# Antibody variants against a GntR-type domain

The target is an HTH gntR-type domain-containing protein from Streptomycetaceae.

Target sequence: MNIDRSVPVWPQVADELRRRLDAGRYAAGERFPGTVDIAAEFKVSQSTAQKAVVALRKEGLLYTVLGQGSFVAEK

Starting Fv, with heavy (HC) and light (LC) chains each numbered sequentially: VH: QVQLVQSGAEVKKPGASVKVSCKASGYTFIFHAIHWVRQAPGQGLEWMGYISILLAITKYNEKFRGKATMTSDTSASTAYMELSSLRSDDTAVYYCARHDKTDYAFQYWGQGTTVTVSS VL: DIVMTQSPSTLSASVGDRVTITCKASQDIEKVRAWYQQKPGKAPKLLISDASKLASGVPSRFSGSGSGTEFTLTISSLQPDDFATYFCQQYYKVPRTFGQGTKLEIK

Predicted starting complex, target first:
Amino acid sequence: MNIDRSVPVWPQVADELRRRLDAGRYAAGERFPGTVDIAAEFKVSQSTAQKAVVALRKEGLLYTVLGQGSFVAEK
Amino acid sequence: QVQLVQSGAEVKKPGASVKVSCKASGYTFIFHAIHWVRQAPGQGLEWMGYISILLAITKYNEKFRGKATMTSDTSASTAYMELSSLRSDDTAVYYCARHDKTDYAFQYWGQGTTVTVSS
Amino acid sequence: DIVMTQSPSTLSASVGDRVTITCKASQDIEKVRAWYQQKPGKAPKLLISDASKLASGVPSRFSGSGSGTEFTLTISSLQPDDFATYFCQQYYKVPRTFGQGTKLEIK
């Protein structure tokens, strides 16, 4: 994935993660990759990865299980 | 350690049904989907779908929609797959599988359940 | 559906040989694929995932490479325990799909 760093980065990360969720790469009700793993893969800061995850959560695509991290919601 | 233990071999006649079980241990059952994979004799592997225990939903490979029904019993930490209206080409080994917590390839497999459909 | 095509279907080799098995995806799947080993009567065993990540307990003579549409599994020095059938798999999107298998036989 090519990130355009001349514009906000976190929406681009969110867009790619949304595409993966739509493709069914991750099973509903299973753990979503953590922000450390996302940051490493996309070569972005953890805060950027967290912003992307928060956006996906606000869209209802992810939810939080306390002490376990982010999980994939049913669409 | 994560372990998936499947029910024993089954021999069925055409038109019957069969229910294969997959008992999970060594982890919190509801936080991981159970996937099912089929292997016909001398053939490759086919992904059949998964059941999300936490959400109580299923996702089927379209090839197996209407043939397979995936369920679970959380109190028994057991996933099930029922095959209906069995035909001779349903003869296969059926595996349950689970991916690792951080890696989405199938790290953990049941030992397989052989289902033989013969007249 | 993403079709995974393996080559060769059967490979004859001797202990100590370097062998390579190829898997081709019908579309770009990035590095989101796995390699499994399967012995007769046994469940598949994960060897390689995500690009070239070696699964726990798998000998270092196994390696994976490639990205996009073409991937290889390499065994650098074949051992007696390595005679088995090998499958590639994509998990880039559902349905998850496997290659048809490569049987590695003793020469």
């Amino acid at each position: 994935m090519n990130i355009d760093r001349s514009v906000p980065v976190w929406p681009q990360v969110a867009d790619e993660l949304r595409r993966r969720l739509d493709a069914g790469r991750y099973a509903a009700g299973e753990r979503f990759p953590g922000t450390v793993d996302i940051a490493a893969e996309f070569k972005v800061s953890q805060s950027t990865a967290q912003k992307a995850v928060v956006a996906l959560r606000k869209e209802g695509l992810l939810y939080t299980v306390l002490g376990q991290g982010s999980f994939v919601a049913e669409k | 350690q994560v372990q998936l233990v499947q029910s024993g071999a089954e021999v069925k006649k055409p038109g019957a049904s069969v229910k294969v079980s997959c008992k999970a241990s060594g982890y919190t059952f509801i936080f991981h989907a159970i996937h099912w994979v089929r292997q016909a004799p001398g053939q490759g592997l086919e992904w059949m779908g998964y059941i999300s225990i936490l959400l109580a939903i299923t996702k089927y490979n379209e090839k197996f929609r209407g043939k397979a029904t995936m369920t679970s019993d959380t109190s028994a930490s057991t996933a099930y797959m029922e095959l209906s209206s069995l035909r001779s080409d349903d003869t296969a080994v059926y595996y349950c599988a689970r991916h690792d917590k951080t890696d989405y390839a199938f790290q953990y497999w049941g030992q397989g359940t052989t289902v033989t459909v013969s007249s | 559906d993403i079709v995974m095509t393996q080559s060769p279907s059967t490979l004859s080799a001797s202990v100590g040989d370097r062998v390579t098995i190829t898997c081709k995806a019908s579309q770009d799947i990035e590095k989101v694929r796995a390699w499994y080993q399967q012995k007769p009567g046994k469940a598949p065993k994960l060897l390689i995932s995500d690009a070239s990540k070696l699964a726990s307990g798998v000998p270092s003579r196994f390696s994976g490479s490639g990205s996009g549409t073409e991937f290889t599994l390499t065994i650098s020095s074949l051992q007696p325990d390595d005679f088995a059938t090998y499958f590639c798999q994509q998990y880039y999107k559902v349905p998850r799909t496997f290659g048809q298998g490569t049987k590695l036989e003793i020469k």

Every structure and binding outcome here is a computed prediction, and none has been measured.

## Step 1: HC L55Y

HC L55, in CDR-H2, rests against target A28, G29, Y63 and E74. What does a tyrosine do here?

Predicted affinity stays about level, so the starting design remains the current lead. Of those partners, the tyrosine keeps only Y63, which suggests that the others matter little at this position.

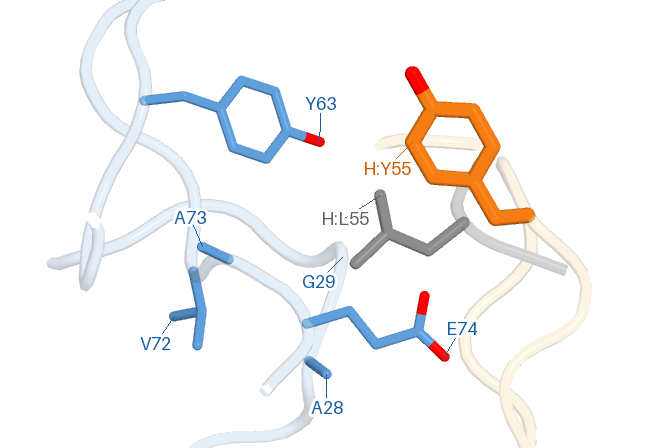
HC L55Y near target A28, G29, Y63 and E74, with the old side chain gray, the new one orange and target residues blue. In every panel, a dashed line is a polar contact in that particular model; the description keeps to bonds found in a majority of the models.

## Step 2: HC S52Y

HC S52, also in CDR-H2, hydrogen-bonds to the backbone of target A28. How does tyrosine compare?

Predicted affinity falls sharply, and the antibody can no longer be placed reliably on the target. Both side chains carry a hydroxyl, but the ring is probably too bulky to sit against this target loop.

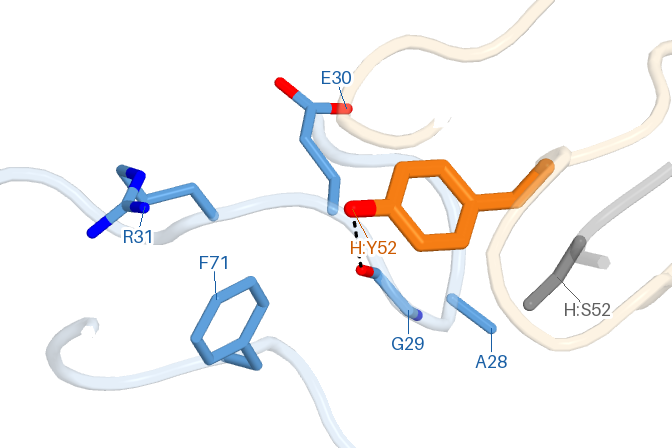
HC S52Y beside target A28, G29 and E30.

## Step 3: HC L54H

HC L54 lies against target G29, Y63 and F71. What happens when this CDR-H2 leucine becomes histidine?

Predicted affinity rises, and this variant becomes the current lead. The histidine leaves G29 but stays against Y63 and F71, adding a hydrogen bond to Y63. Nearby, HC S52 gains a bond to the backbone of target E30. A polar ring plausibly suits this patch because it can both cover aromatic surface and pair with a tyrosine hydroxyl.

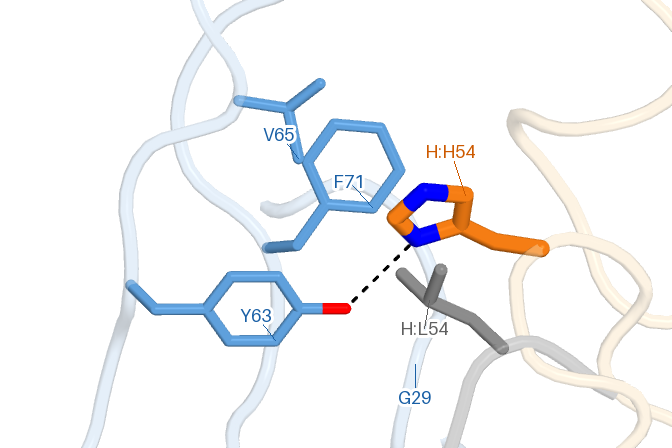
HC L54H with target G29, Y63, V65 and F71.

## Step 4: HC H99D, HC Y104D and LC Y91N

In CDR-H3, HC H99 hydrogen-bonds to target E30 and HC Y104 leans on target Y26, while LC Y91 grazes target R25. What follows from two aspartates and an asparagine?

The result is a steep fall in predicted affinity, with no dependable model of the complex. HC D99 may repel target E30, and HC D104 removes an aromatic contact, but the effects cannot be separated.

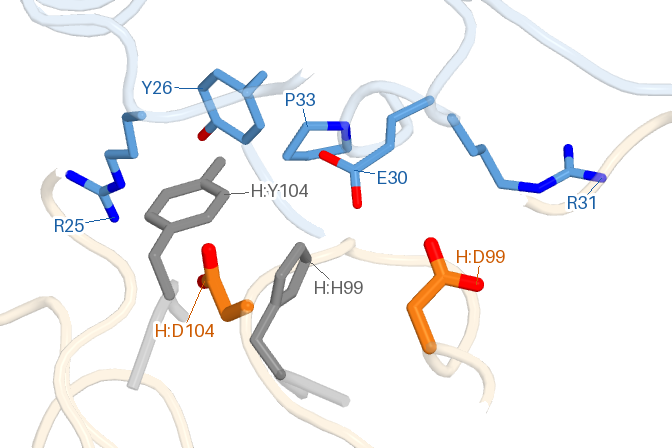
HC Y104D and HC H99D near target Y26, E30 and R31.

## Step 5: HC Y50V, HC S52Y and HC H54S

HC Y50 contacts target A27, HC S52 bonds to the target backbone from A28 to E30, and HC H54 engages target Y63 and F71. How does CDR-H2 fare with valine, tyrosine and serine in their places?

Predicted affinity falls far below that of the current lead, and the binding geometry becomes uncertain. HC S52Y was very damaging alone and may be explanation enough, so the cost of the other mutations is unknown.

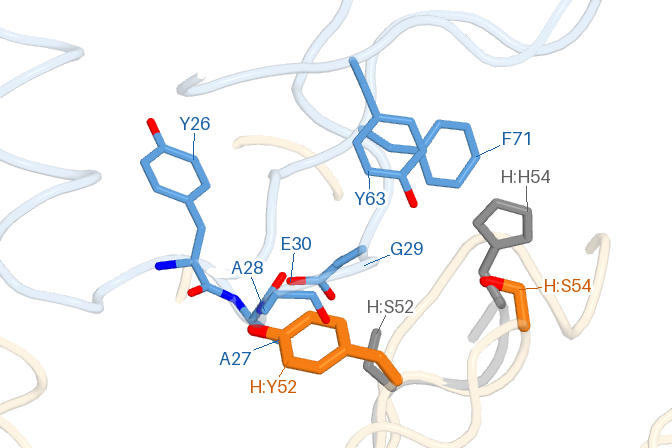
HC S52Y and HC H54S, overlaid on the earlier design's pose, with target A28, G29, E30, Y63 and F71.

## Step 6: HC F31L

HC F31, in CDR-H1, touches target R31, Q68 and F71 and shares a backbone hydrogen bond with R31. What is the effect of leucine?

Predicted affinity falls. Leucine still reaches Q68 and F71 but loses both the packing and the bond with R31, while contacts shift elsewhere. The broader, flat ring probably spans this site better.

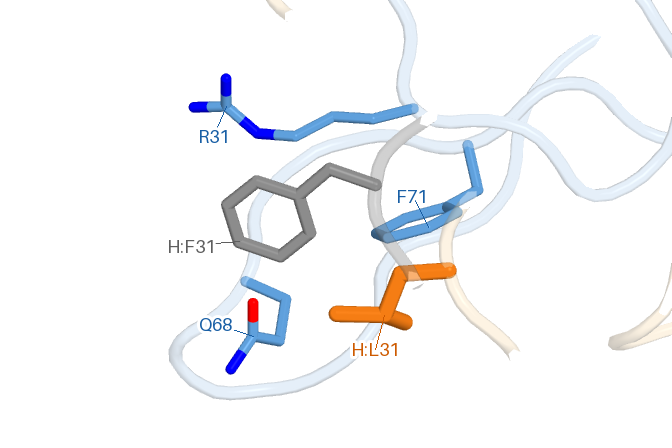
HC F31L with target R31, Q68 and F71.

## Step 7: HC K101R, HC Y104F and LC K93E

HC K101 forms a salt bridge with target D37, HC Y104 sits on target Y26, and LC K93 brushes target A23. What do arginine, phenylalanine and glutamate bring to these CDR3 positions?

They bring a large fall in predicted affinity. HC R101 gives up the salt bridge and lies against the similarly charged target R31. HC F104 contacts target Y26 and P33, and LC E93 settles on A23, but HC A33 and HC S52 lose their bonds to target E30. Charge repulsion is a plausible contributor, though no mutation is isolated.

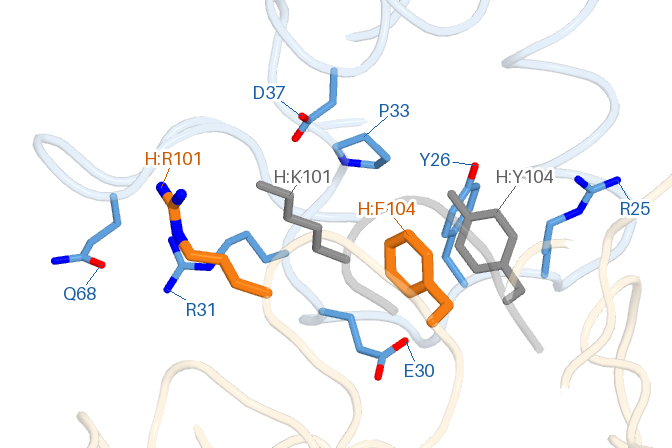
HC Y104F and HC K101R among target Y26, R31, P33 and D37.

## Step 8: HC H32I

HC H32, in CDR-H1, has only glancing contact with target E30. What does isoleucine change?

Predicted affinity falls, although the new side chain is just as loosely engaged. HC A33 and HC S52 lose their hydrogen bonds to target E30 while other contacts form. The effect may be indirect, through loop positioning, since the residue's own contacts do not explain it.

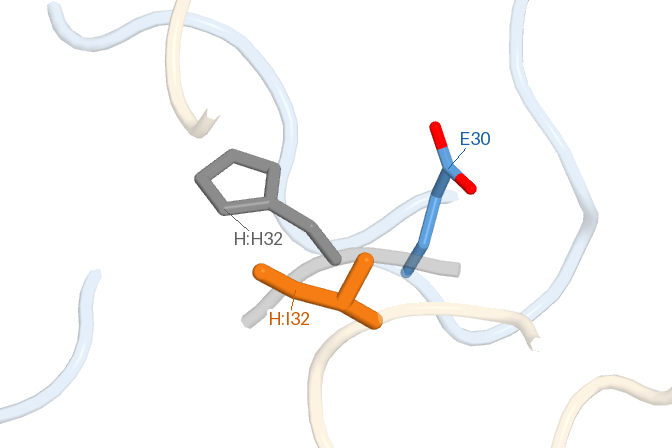
HC H32I beside target E30.

## Step 9: HC A33K, HC S52A and HC H99K

The HC A33 backbone and HC H99 both hydrogen-bond to target E30, and HC S52 bonds to the backbone of the same loop. How do two lysines and an alanine perform around this acidic residue?

Predicted affinity falls heavily, and no trustworthy bound arrangement emerges. The lysines offer complementary charge but may be too long for the space. The alanine's share cannot be judged from this combination.

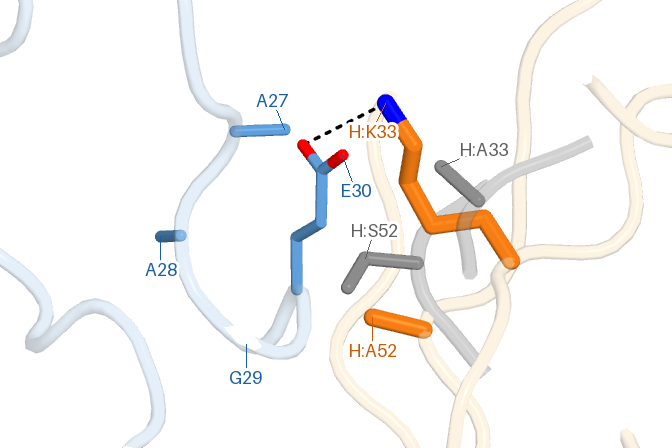
HC S52A and HC A33K near target A28, G29 and E30.

## Step 10: HC H32F, HC L55K and LC V94L

In the current lead, HC H32 only skims target E30, as HC L55 does target Y63 and LC V94 does target A23 and G24. What comes of phenylalanine, lysine and leucine, respectively?

Predicted affinity rises, and all three mutations are carried forward. HC F32 remains marginal, but HC K55 packs against Y63. LC L94 rests on G24 and makes a backbone hydrogen bond with A23, and LC Y92 gains a bond to target R19. Closer seating may explain the gain, which belongs to the set as a whole.

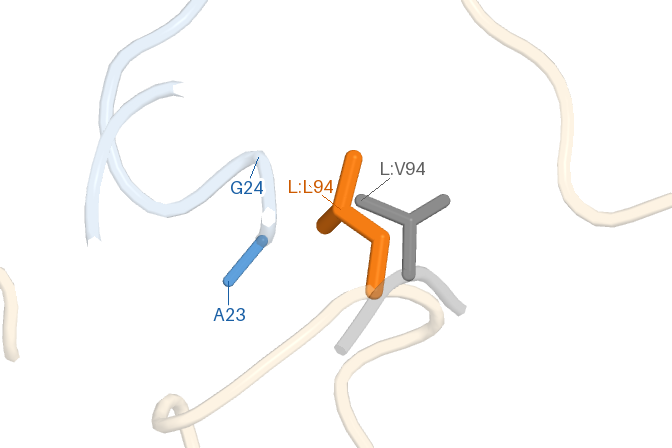
LC V94L with target A23 and G24.

## Step 11: HC I57Y

HC I57, in CDR-H2, lies against target A28 and E74. Does tyrosine make a difference?

There is little change in predicted affinity, and the current lead stands. Tyrosine keeps both partners and adds target G29, but HC S52 loses its bonds to target G29 and E30. The gains and losses may cancel.

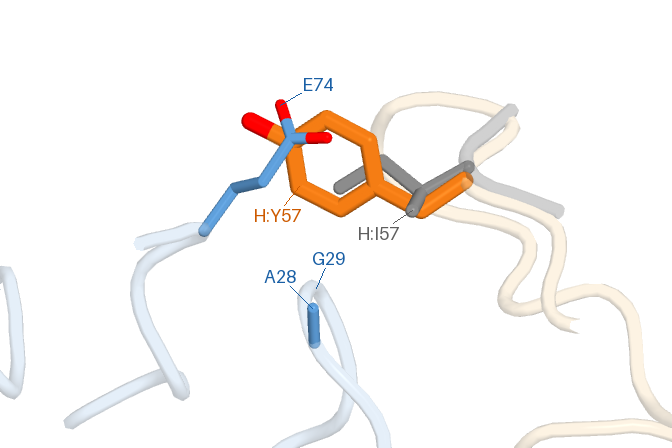
HC I57Y with target A28, G29 and E74.

## Step 12: HC Y50A, LC V32N and LC Y92E

HC Y50 covers target A27 and bonds to the A28 backbone. LC V32 contacts target R25, and LC Y92 both touches and hydrogen-bonds to target R19. What if they become alanine, asparagine and glutamate?

Predicted affinity falls a long way, leaving the antibody's placement unresolved. Glutamate could in principle pair with R19, but removing both aromatic rings and a hydrophobic contact probably costs too much packing.

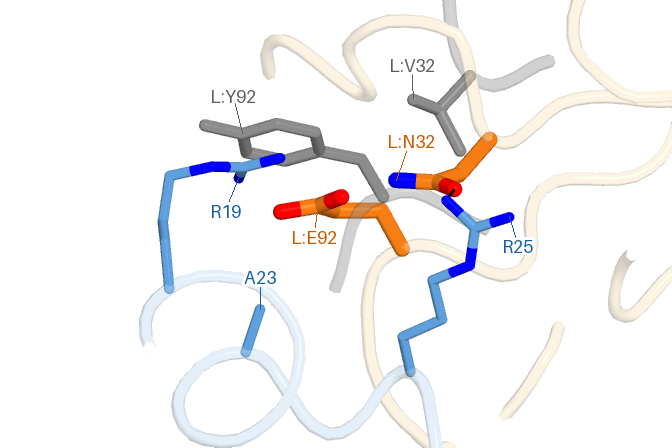
LC Y92E and LC V32N near target R19, A23 and R25.

## Step 13: HC F31D

HC F31 still spans target R31, Q68 and F71. How does an aspartate fare beside that arginine?

Predicted affinity falls. Aspartate keeps the packing and backbone bond with R31 and adds a salt bridge, yet loses Q68 and F71. Taken with HC F31L, this suggests that covering the whole patch matters more than matching its charge.

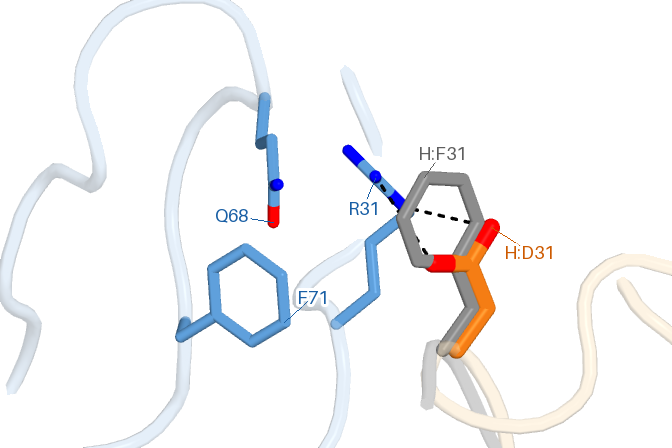
HC F31D with target R31, Q68 and F71.

## Step 14: LC L94Y

LC L94, in CDR-L3, sits on target G24 and bonds backbone to backbone with target A23. What does tyrosine do there?

Predicted affinity holds roughly steady, so leucine stays. Tyrosine keeps the G24 contact, but the A23 bond disappears, as does the bond from LC Y92 to target R19. New bonds from LC R96 to the target backbone at G24 and R25 may compensate.

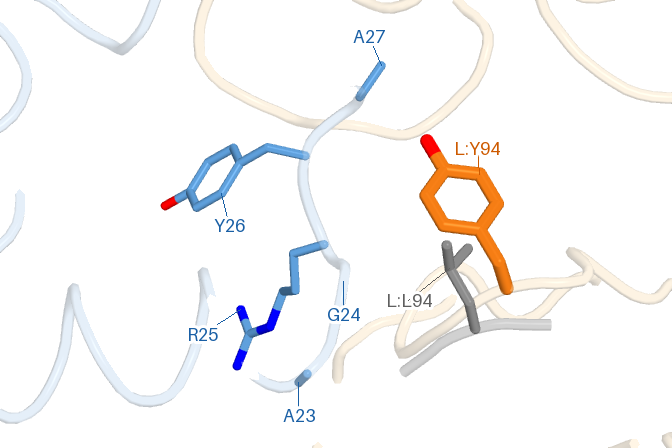
LC L94Y beside target A23, G24 and R25.

## Step 15: HC S52G

HC S52 hydrogen-bonds to the backbone of target A28, G29 and E30 and presses on G29. What happens when glycine removes its side chain?

Predicted affinity rises strongly, making this the current lead. Glycine itself hardly contacts the target, but HC I53 and HC H54 now form backbone hydrogen bonds with target G29, and HC A33 packs against target E30. The extra room or flexibility probably lets the two backbones meet directly, outweighing the serine's lost bonds.

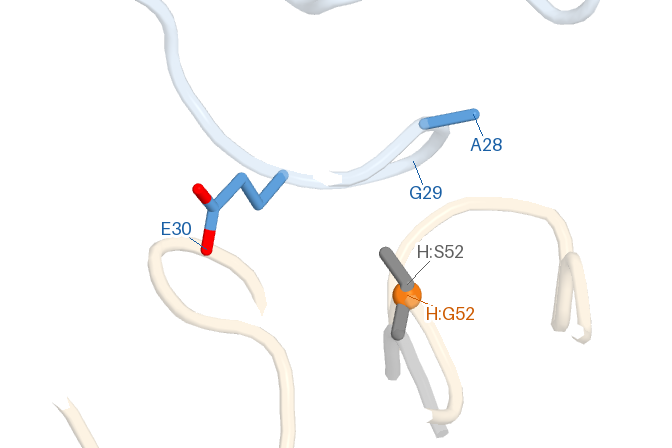
HC S52G with target A28, G29 and E30.

## Step 16: HC G52I

HC G52 is only lightly in touch with target A28, G29 and E30. What is the effect of isoleucine?

A sharp fall in predicted affinity follows, and the complex cannot be modelled with confidence. Like tyrosine before it, the branched side chain probably wedges the loops apart. Glycine is kept.

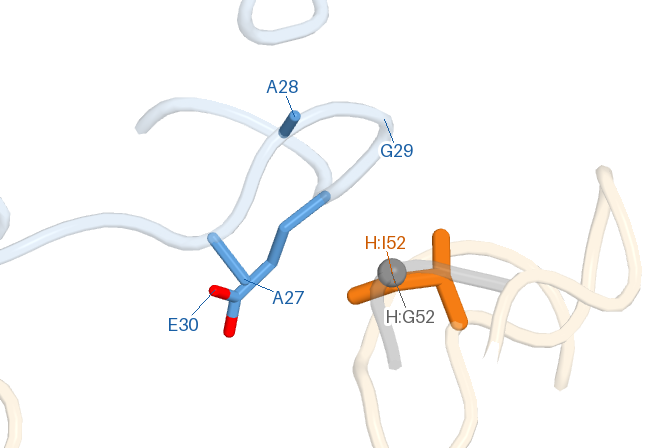
HC G52I near target A27, A28, G29 and E30.

## Step 17: HC I30Y

HC I30, in CDR-H1, grazes target G29, E30, R31, Q68 and F71. How does tyrosine compare?

Predicted affinity is essentially unchanged, and the mutation is not kept. The ring packs against F71, but this contact seems to add little, perhaps because HC F31 and HC H54 already cover that residue.

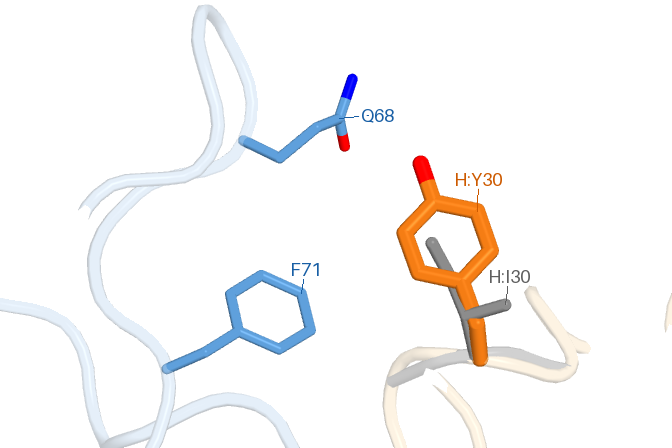
HC I30Y with target Q68 and F71.

## HC H32F, S52G, L54H and L55K with LC V94L

The best design overall is the variant from step 15, which carries these five mutations. Its predicted affinity is far above that of the start, and its interface is modelled with confidence.

Final sequence: VH: QVQLVQSGAEVKKPGASVKVSCKASGYTFIFFAIHWVRQAPGQGLEWMGYIGIHKAITKYNEKFRGKATMTSDTSASTAYMELSSLRSDDTAVYYCARHDKTDYAFQYWGQGTTVTVSS VL: DIVMTQSPSTLSASVGDRVTITCKASQDIEKVRAWYQQKPGKAPKLLISDASKLASGVPSRFSGSGSGTEFTLTISSLQPDDFATYFCQQYYKLPRTFGQGTKLEIK

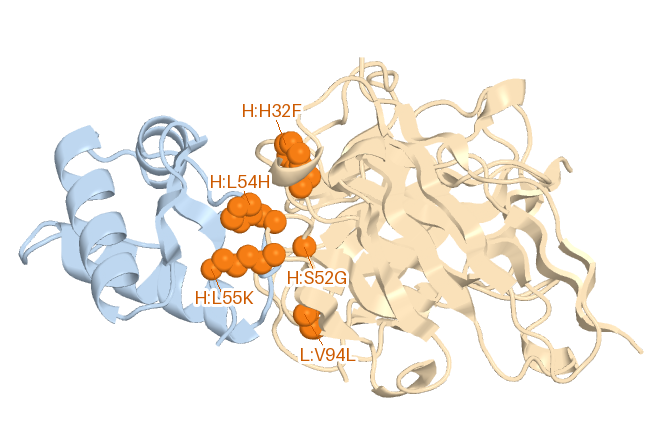
The whole final complex, with the target pale blue, the binder pale orange and side chains that differ from the start as orange spheres.

The predictions favor a binder that fits closely against the target loop from A27 to R31. Glycine is preferred at HC 52, apparently letting neighboring backbone bond to target G29. Histidine at HC 54 suits target Y63 and F71, and phenylalanine at HC 31 bridges target R31, Q68 and F71.

HC Y50, HC H99 and HC Y104 supply aromatic packing and hydrogen bonds, though they are only changed in combinations. The light chain holds target A23 to R25, with leucine or tyrosine acceptable at LC 94. HC 30, 55 and 57 also tolerate tyrosine.

The predictions disfavor bulk at HC 52, leucine or aspartate at HC 31, and isoleucine at HC 32. Less certainly, they argue against crowding new charges around target E30 and R31 or stripping aromatic rings from the interface.